# Side-chain replacements in a nanobody against a DUF695 protein

The target was a DUF695 domain-containing protein from an unclassified Emticicia.

Target sequence: MIKIEFKENHENYSHDDSIIEFPSLGKKLTGDTFWFAVDVEPEISYEKLIQNIVSEFLKDFNAIKKLSIKRSYMWFFHTFDEGDHGVVLTNMDNFRLKLSFVFKFRGHPQEYSFQDEEYFLEREPFLMEMEKQINKYLV

Starting nanobody, numbered sequentially along the chain: QVQLVESGGGLVQSGDSLRLSCTASGRDFTSYLMGWYRQAPGKRRELVADISRYGLTKYADSVKGRFTISRDNTKDTVYLQMNSLKPEDTAVYYCNARNKKTGEEYWGKGTQVTVSS

Predicted starting complex, target first:
Amino acid sequence: MIKIEFKENHENYSHDDSIIEFPSLGKKLTGDTFWFAVDVEPEISYEKLIQNIVSEFLKDFNAIKKLSIKRSYMWFFHTFDEGDHGVVLTNMDNFRLKLSFVFKFRGHPQEYSFQDEEYFLEREPFLMEMEKQINKYLV
Amino acid sequence: QVQLVESGGGLVQSGDSLRLSCTASGRDFTSYLMGWYRQAPGKRRELVADISRYGLTKYADSVKGRFTISRDNTKDTVYLQMNSLKPEDTAVYYCNARNKKTGEEYWGKGTQVTVSS
């Protein structure tokens, strides 16, 4: 349903890549995680940095898990120069999640680009796998 | 409520330096990620540099090695030192403050930087 991986790079904090994959949809996304490192003190280990990032993803997981029917949550997980990239997840009927991609542009007023393509995931298998992926980095 | 006031913009020649300042007023400056963004005519606003509460920095590739962001938490001020300026650096430069916990985001009114060839 979902994979979350981190690829260590040779530069400190500012160029860490995260890989978010939705295998059943054939989507593999790589991007910068700097936004999630903003509360991290200098000289923290890479392992501890990853723990802090996935702790933020745990908050997103809990929000998605608590969605009422027909309610949506925007999960932004990659930062680019022009904005943030992520997904909109909608609880359709407690059995299915609708997923669509979204980009939030820098600036005011807030602008979004929503992709027209809609994907569907089984809700419980997705939630179980997302939690598992997050927990593999928590110690 | 946070207000951000930029200063230090102007007209300079290619190869010159400028230093931008942004002073914050209002709530706790140390709780914000601070940044500089720029917008050229007909383009979207884009990252120039961010600096975290603890001084971790991120730069756009186009400015690495030429620009330096810094902050002084005792003066509630963030700086952008811009060296080796190029005509393509011409833009309005905006100060930005973001609080991850609250979702708050504030923008300054911007300061014009024009680099002539």

All structures and binding outcomes here were predicted by computation, and none came from an assay.

## 1. R53I and R98Y

After R53I and R98Y, the binder showed a large predicted loss in affinity relative to the baseline, the starting design. R53 in CDR2 had only grazed target V38 and D39, while R98 in CDR3 lay against target W35, near the similarly charged R106. Removing that repulsion might seem helpful, but the variant could not be placed reliably on the target, leaving the cause unclear.

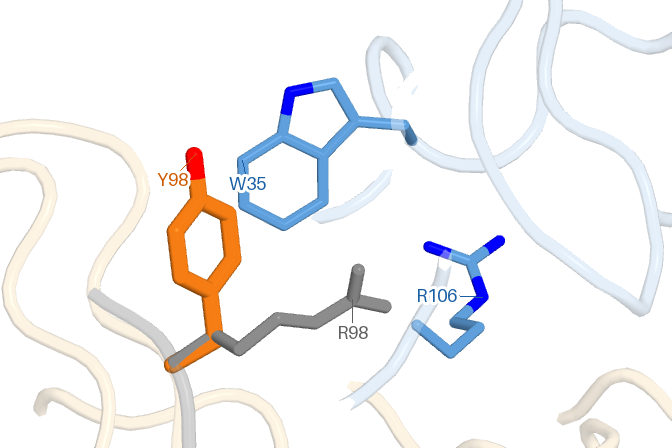
R98Y laid onto the baseline pose near target W35 and R106, with the old side chain gray, the new one orange and target residues blue. Here and below, any dashes link polar atoms that lie close in one sampled model; the text follows the consensus of the predictions, so the two can differ.

## 2. Y54G and K100R

The variant with Y54G and K100R was predicted to be strongly affinity-lowering. Y54 in CDR2 had covered target D39 through P42, and K100 in CDR3 had touched target W35 and V38 while forming a salt bridge with E56. Glycine removes a side chain altogether, and arginine keeps the charge but changes its shape. Either could explain why no dependable pose emerged.

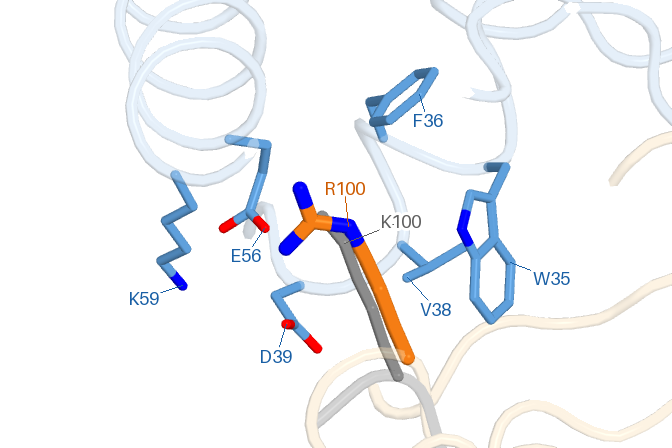
K100R laid onto the baseline pose near target W35, V38, D39 and E56.

## 3. D50L and K58Y

Modelled with the target, the D50L and K58Y variant seemed a much weaker binder. Both original CDR2 residues had touched target F34, and K58 also formed a salt bridge with target D32. Less polar side chains can suit a phenylalanine neighbor, but this pair gave up the bridge and may have been too bulky. Its binding mode was uncertain.

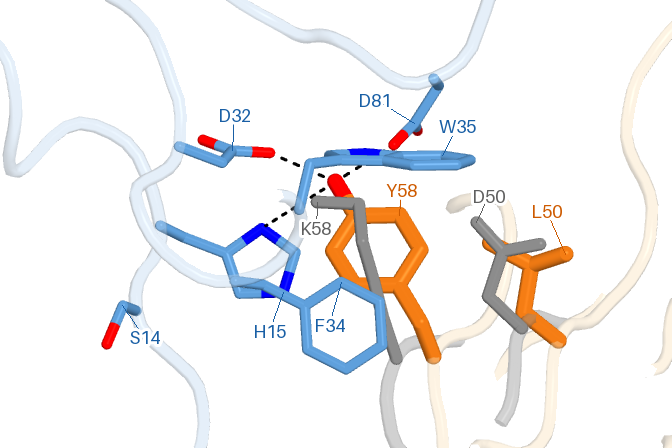
K58Y and D50L near target H15, D32 and F34.

## 4. L56V and K58F

When L56V and K58F were modelled, the complex was greatly destabilized. L56 in CDR2 had rested against target Y13, F34 and A37, a largely nonpolar patch that the shorter valine might not reach. Phenylalanine at 58 again replaced the partner of target D32 with a rigid ring. Without a trustworthy pose, the two effects could not be separated.

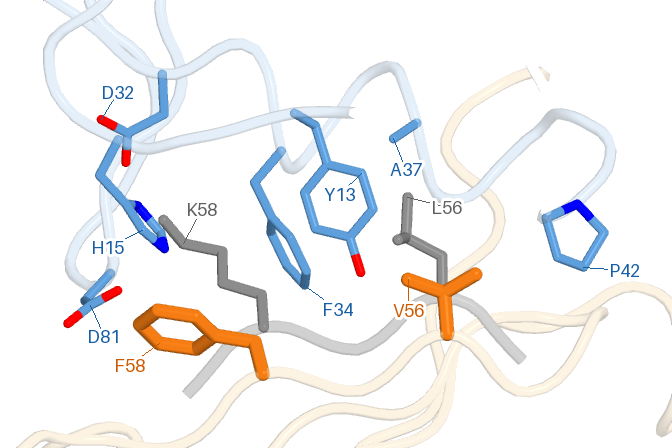
K58F and L56V near target Y13, D32, F34 and A37.

## 5. S52A and E105R

Following S52A and E105R, the complex showed severely impaired predicted binding and no well-defined arrangement. S52 in CDR2 had touched target V38, and E105 in CDR3 had only brushed target G107 and Q110. Those contacts explain little, although reversing the charge at 105 may have been unfavorable near the stretch carrying target R106.

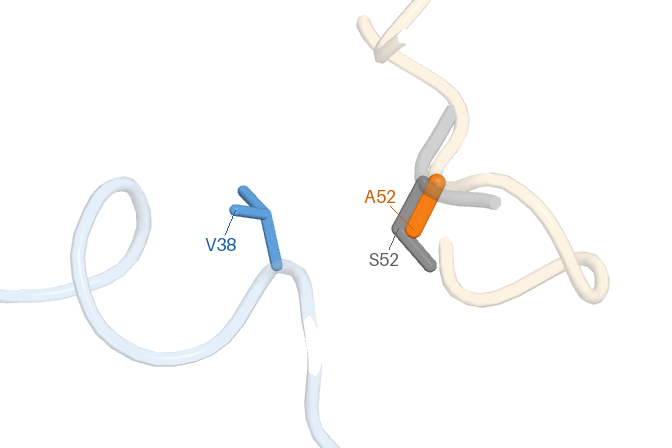
S52A laid onto the baseline pose beside target V38.

## 6. L33E and L56F

With L33E and L56F, binding was predicted to be far poorer. L33 in CDR1 had lain against target W35 and V38, where a glutamate would face the cost of burying its charge. Phenylalanine at 56 kept the hydrophobic character but might have crowded target Y13, F34 and A37. The model offered no reliable pose to check either idea.

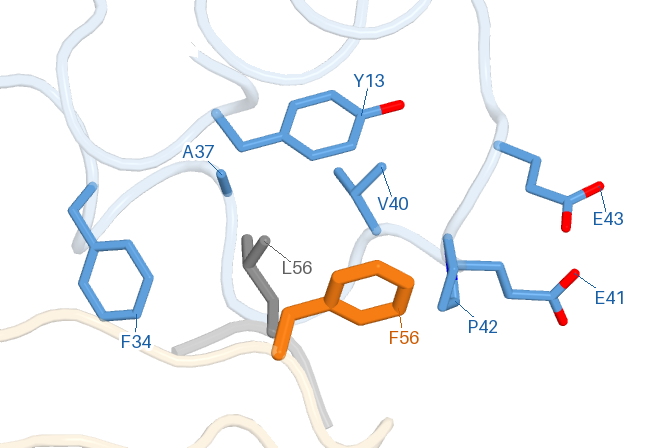
L56F laid onto the baseline pose near target Y13, F34, A37 and P42.

## 7. L33Y and L56N

After L33Y and L56N, predicted affinity fell far below the baseline, and the binder's placement was again uncertain. Tyrosine put a larger side chain at the position facing target W35 and V38, while asparagine put a polar amide at the one facing target Y13, F34 and A37. Leucine's moderate size and nonpolar surface plausibly suited both sites better.

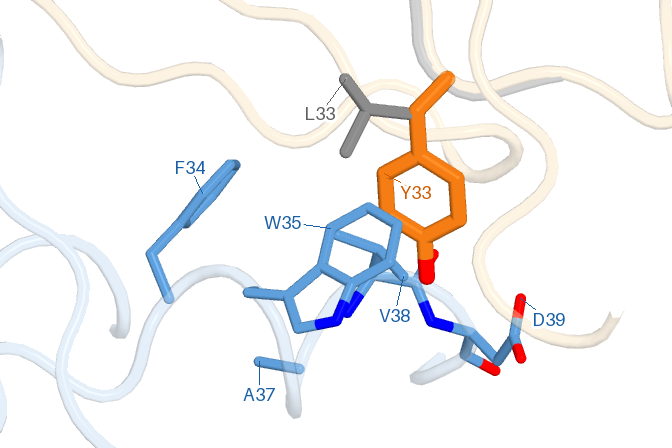
L33Y laid onto the baseline pose near target W35 and V38.

## 8. T57N and K58L

The variant with T57N and K58L was predicted to be affinity-enhancing, and it became the baseline. T57 in CDR2 had hardly reached target F34. N57 instead lay against target N12, hydrogen-bonded to it, and made a backbone-to-backbone hydrogen bond with target Y13. L58 gave up the salt bridge to target D32 but nestled among target Y13, S14, H15, F34 and F80.

The interface also shifted elsewhere. Binder L33 traded target W35 for F80, and framework R44 left target F105 and E111 for a salt bridge with E82. Since the variants with rings at 58 had also removed the lysine, side-chain shape probably mattered more than that charge, although their partner replacements differed.

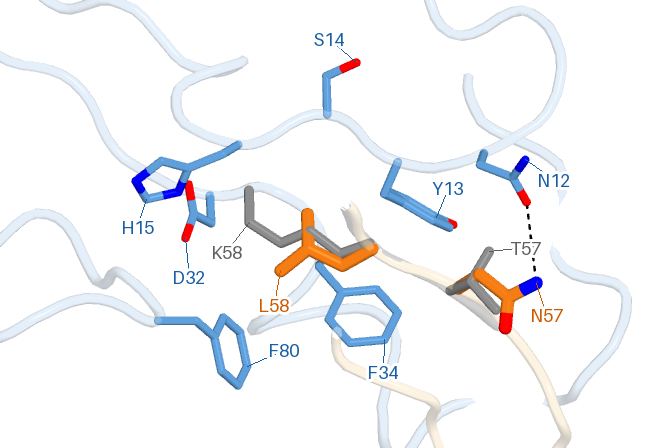
K58L and T57N, with the old binder laid onto the new pose, near target N12, Y13, H15, D32, F34 and F80.

## 9. T30I and N57T

In the modelled complex, the T30I and N57T variant appeared to be a much weaker binder. Position 30 in CDR1 made no consistent target contact with either side chain. Restoring threonine at 57 lost the hydrogen bonds to target N12 and Y13, leaving only glancing contact with Y13 and F34.

Binder D50, Y54 and L56 gained contacts with target F34, E41 and A37, respectively, but these did not compensate. Losing the asparagine was the likelier cause, though an indirect effect of T30I could not be excluded.

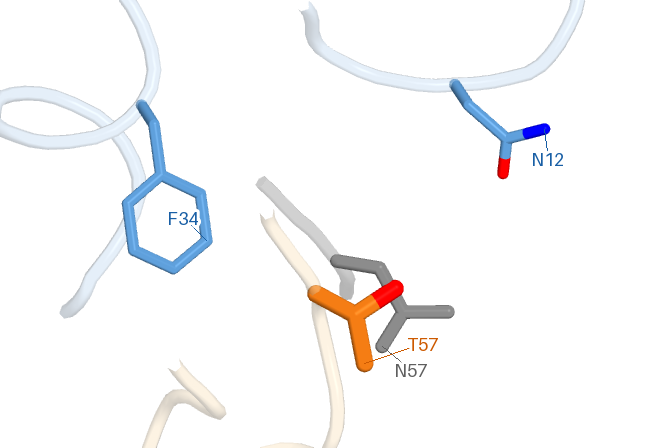
N57T near target N12 and F34.

## 10. D50V and G103Y

When D50V and G103Y were modelled, the complex was stabilized, and both were carried into the baseline. D50 had touched target F80, whereas V50 touched both F34 and F80. Replacing a carboxylate with a small hydrophobic group between aromatic rings offers a plausible explanation.

In CDR3, G103 had skimmed target H108, and Y103 made no consistent contact in this model, so its contribution was unclear. Binder R44 lost its salt bridge with target E82.

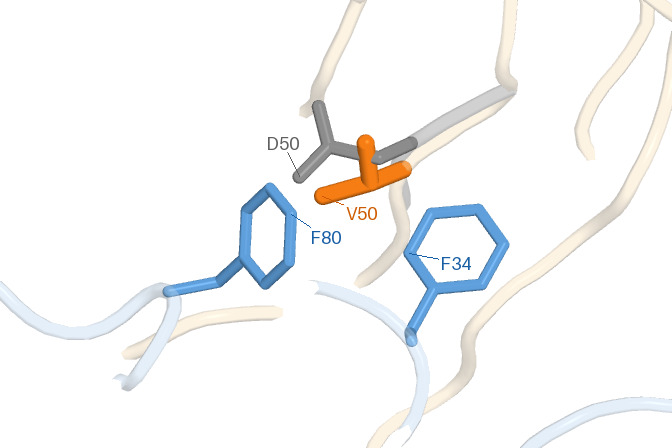
D50V beside target F34 and F80.

## 11. Y54L and Y59F

Following Y54L and Y59F, the complex showed improved predicted binding, and this variant became the baseline. L54 kept the tyrosine's contact with target P42. F59, also in CDR2, kept the contact with target N12 and the backbone hydrogen bonds to Y13 and H15, which need no side-chain hydroxyl. Binder N57 regained close contact with target N12, which had lapsed in the previous baseline. Such similar contacts did little to explain the gain.

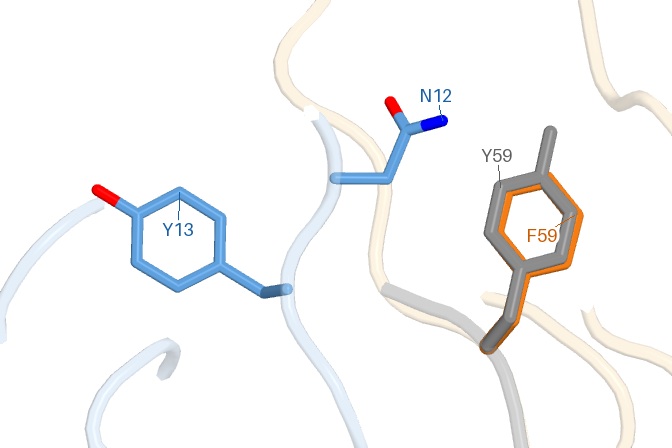
Y59F near target N12 and Y13.

## 12. V50Y and L58M

With V50Y and L58M, binding was expected to be much poorer. V50 and L58 had both contacted target F34 and F80, with L58 also reaching Y13 through H15. Tyrosine may have overfilled this shared space, and flexible, unbranched methionine may have fitted it less well than leucine. No convincing pose was found.

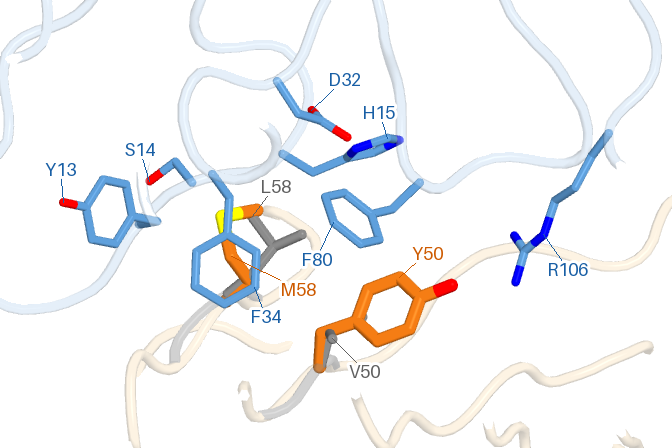
L58M and V50Y laid onto the baseline pose near target Y13, H15, F34 and F80.

## 13. V50A and L58Y

After V50A and L58Y, the binder showed a steep predicted drop in affinity and could not be positioned with confidence. Alanine offered less surface to target F34 and F80, while tyrosine added bulk at the site beside target Y13 through H15. Shrinking one side chain did not make up for enlarging its neighbor, suggesting that the distribution of volume mattered.

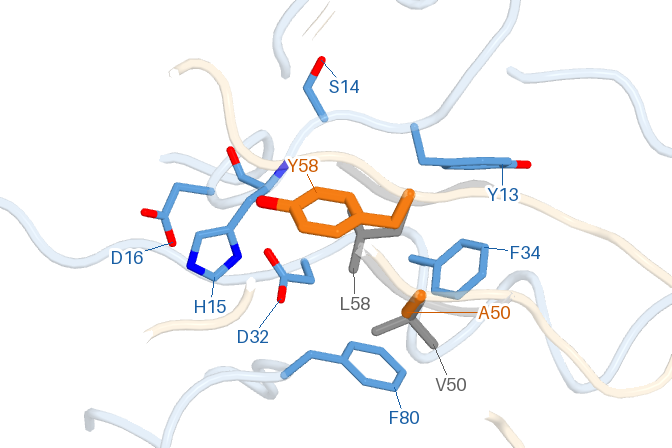
L58Y and V50A laid onto the baseline pose near target Y13, H15, F34 and F80.

## 14. L54Y and Y103G

The variant with L54Y and Y103G was predicted to be sharply affinity-lowering, with no settled binding mode. In the baseline, L54 touched target P42, and Y103 now lay against target H108. Glycine removed that ring, while tyrosine may have fitted less well beside the proline. Both residues had been present in earlier baselines with defined poses, so their cost probably depended on the surrounding replacements.

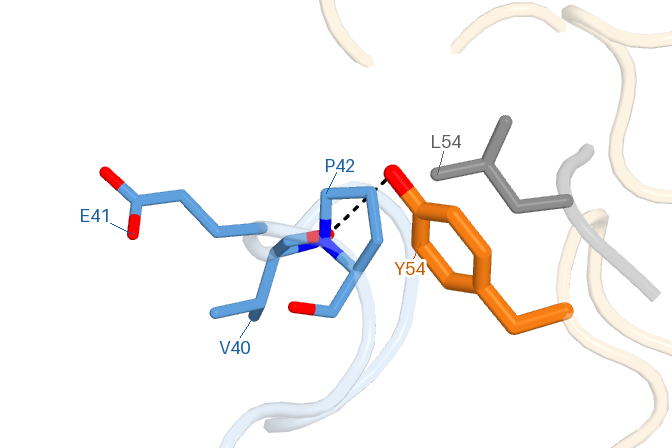
L54Y near target V40, E41 and P42.

## 15. L33Y and L54Y

Modelled with the target, the L33Y and L54Y variant looked like a far weaker binder, and its pose was unreliable. L33 had sat against target V38 and F80, and L54 against P42, so tyrosines could have crowded either site. Each replacement had already appeared in a variant with a large predicted loss, but neither was tested alone.

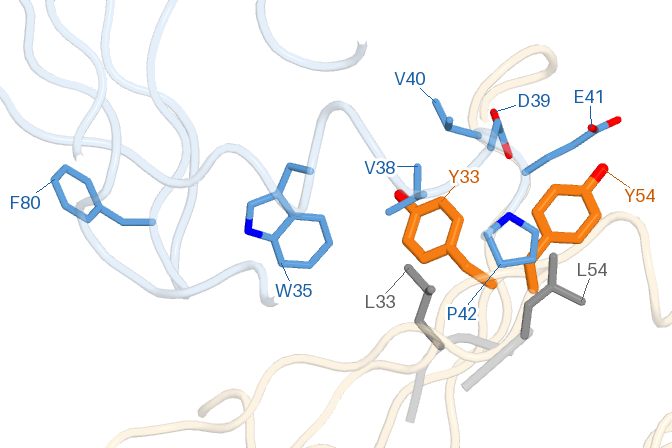
L54Y and L33Y near target V38, P42 and F80.

## 16. R98W and K100D

When R98W and K100D were modelled, the complex was heavily destabilized and its geometry became uncertain. R98 had contacted target W35 and R106 despite the like charge. K100 had lain against target W35, hydrogen-bonded to its backbone and formed a salt bridge with target D39. Aspartate could supply neither bond and would probably repel D39, while tryptophan may have been too bulky at 98.

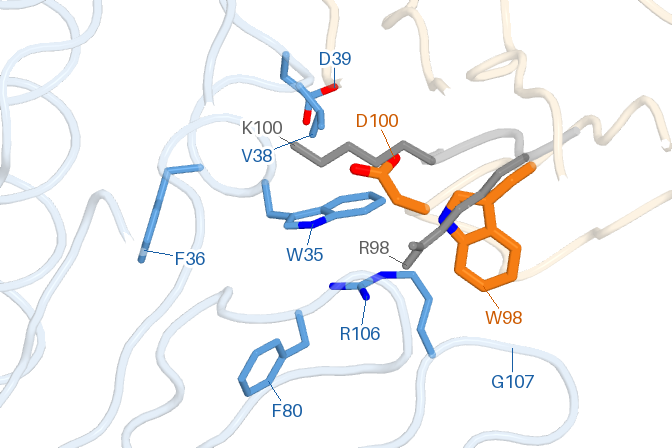
R98W and K100D near target W35, D39 and R106.

## What the predictions favor against this target

The best design overall came from variant 11 and carried D50V, Y54L, T57N, K58L, Y59F and G103Y. Its interface was modelled with confidence, and its predicted binding was far better than that of the starting nanobody.

Final sequence: QVQLVESGGGLVQSGDSLRLSCTASGRDFTSYLMGWYRQAPGKRRELVAVISRLGLNLFADSVKGRFTISRDNTKDTVYLQMNSLKPEDTAVYYCNARNKKTYEEYWGKGTQVTVSS

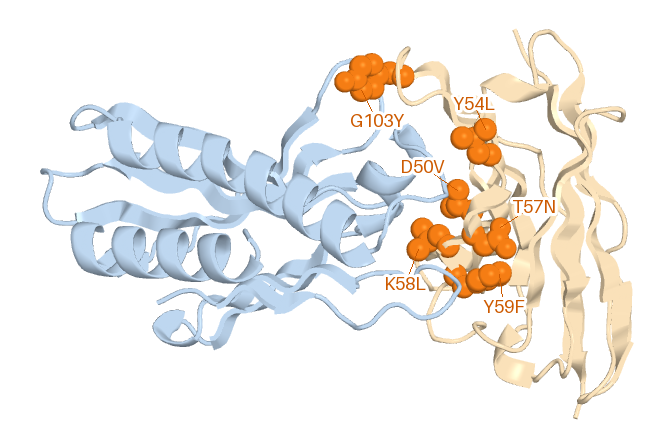
The whole final complex, with the target pale blue, the binder pale orange and side chains that differ from the start as orange spheres.

The predictions favored compact, branched hydrophobic side chains at the center of the interface: binder V50 and L58 against target F34 and F80, L33 against V38 and F80, L56 against F34, A37 and P42, and L54 against P42. Alongside these, they favored asparagine at 57 and phenylalanine at 59, which touched target N12 and paired through their backbones with the target loop around Y13 and H15.

Around this center, the preferred design kept complementary charges, with binder K100 facing target D39, E105 facing R106, D61 facing K7 and R44, its bridge restored, facing E82. It also kept S52 beside target V38, R98 beside W35 and Y103 beside H108.

Because replacements always came in pairs, preferences at single positions remained inferences. With that limit, the predictions argued against aromatic rings at binder positions 33, 50, 56, 58 and 98, charged or polar replacements for L33 and L56, trimming V50 or L56, losing N57, and reversing the charge at 100 or 105.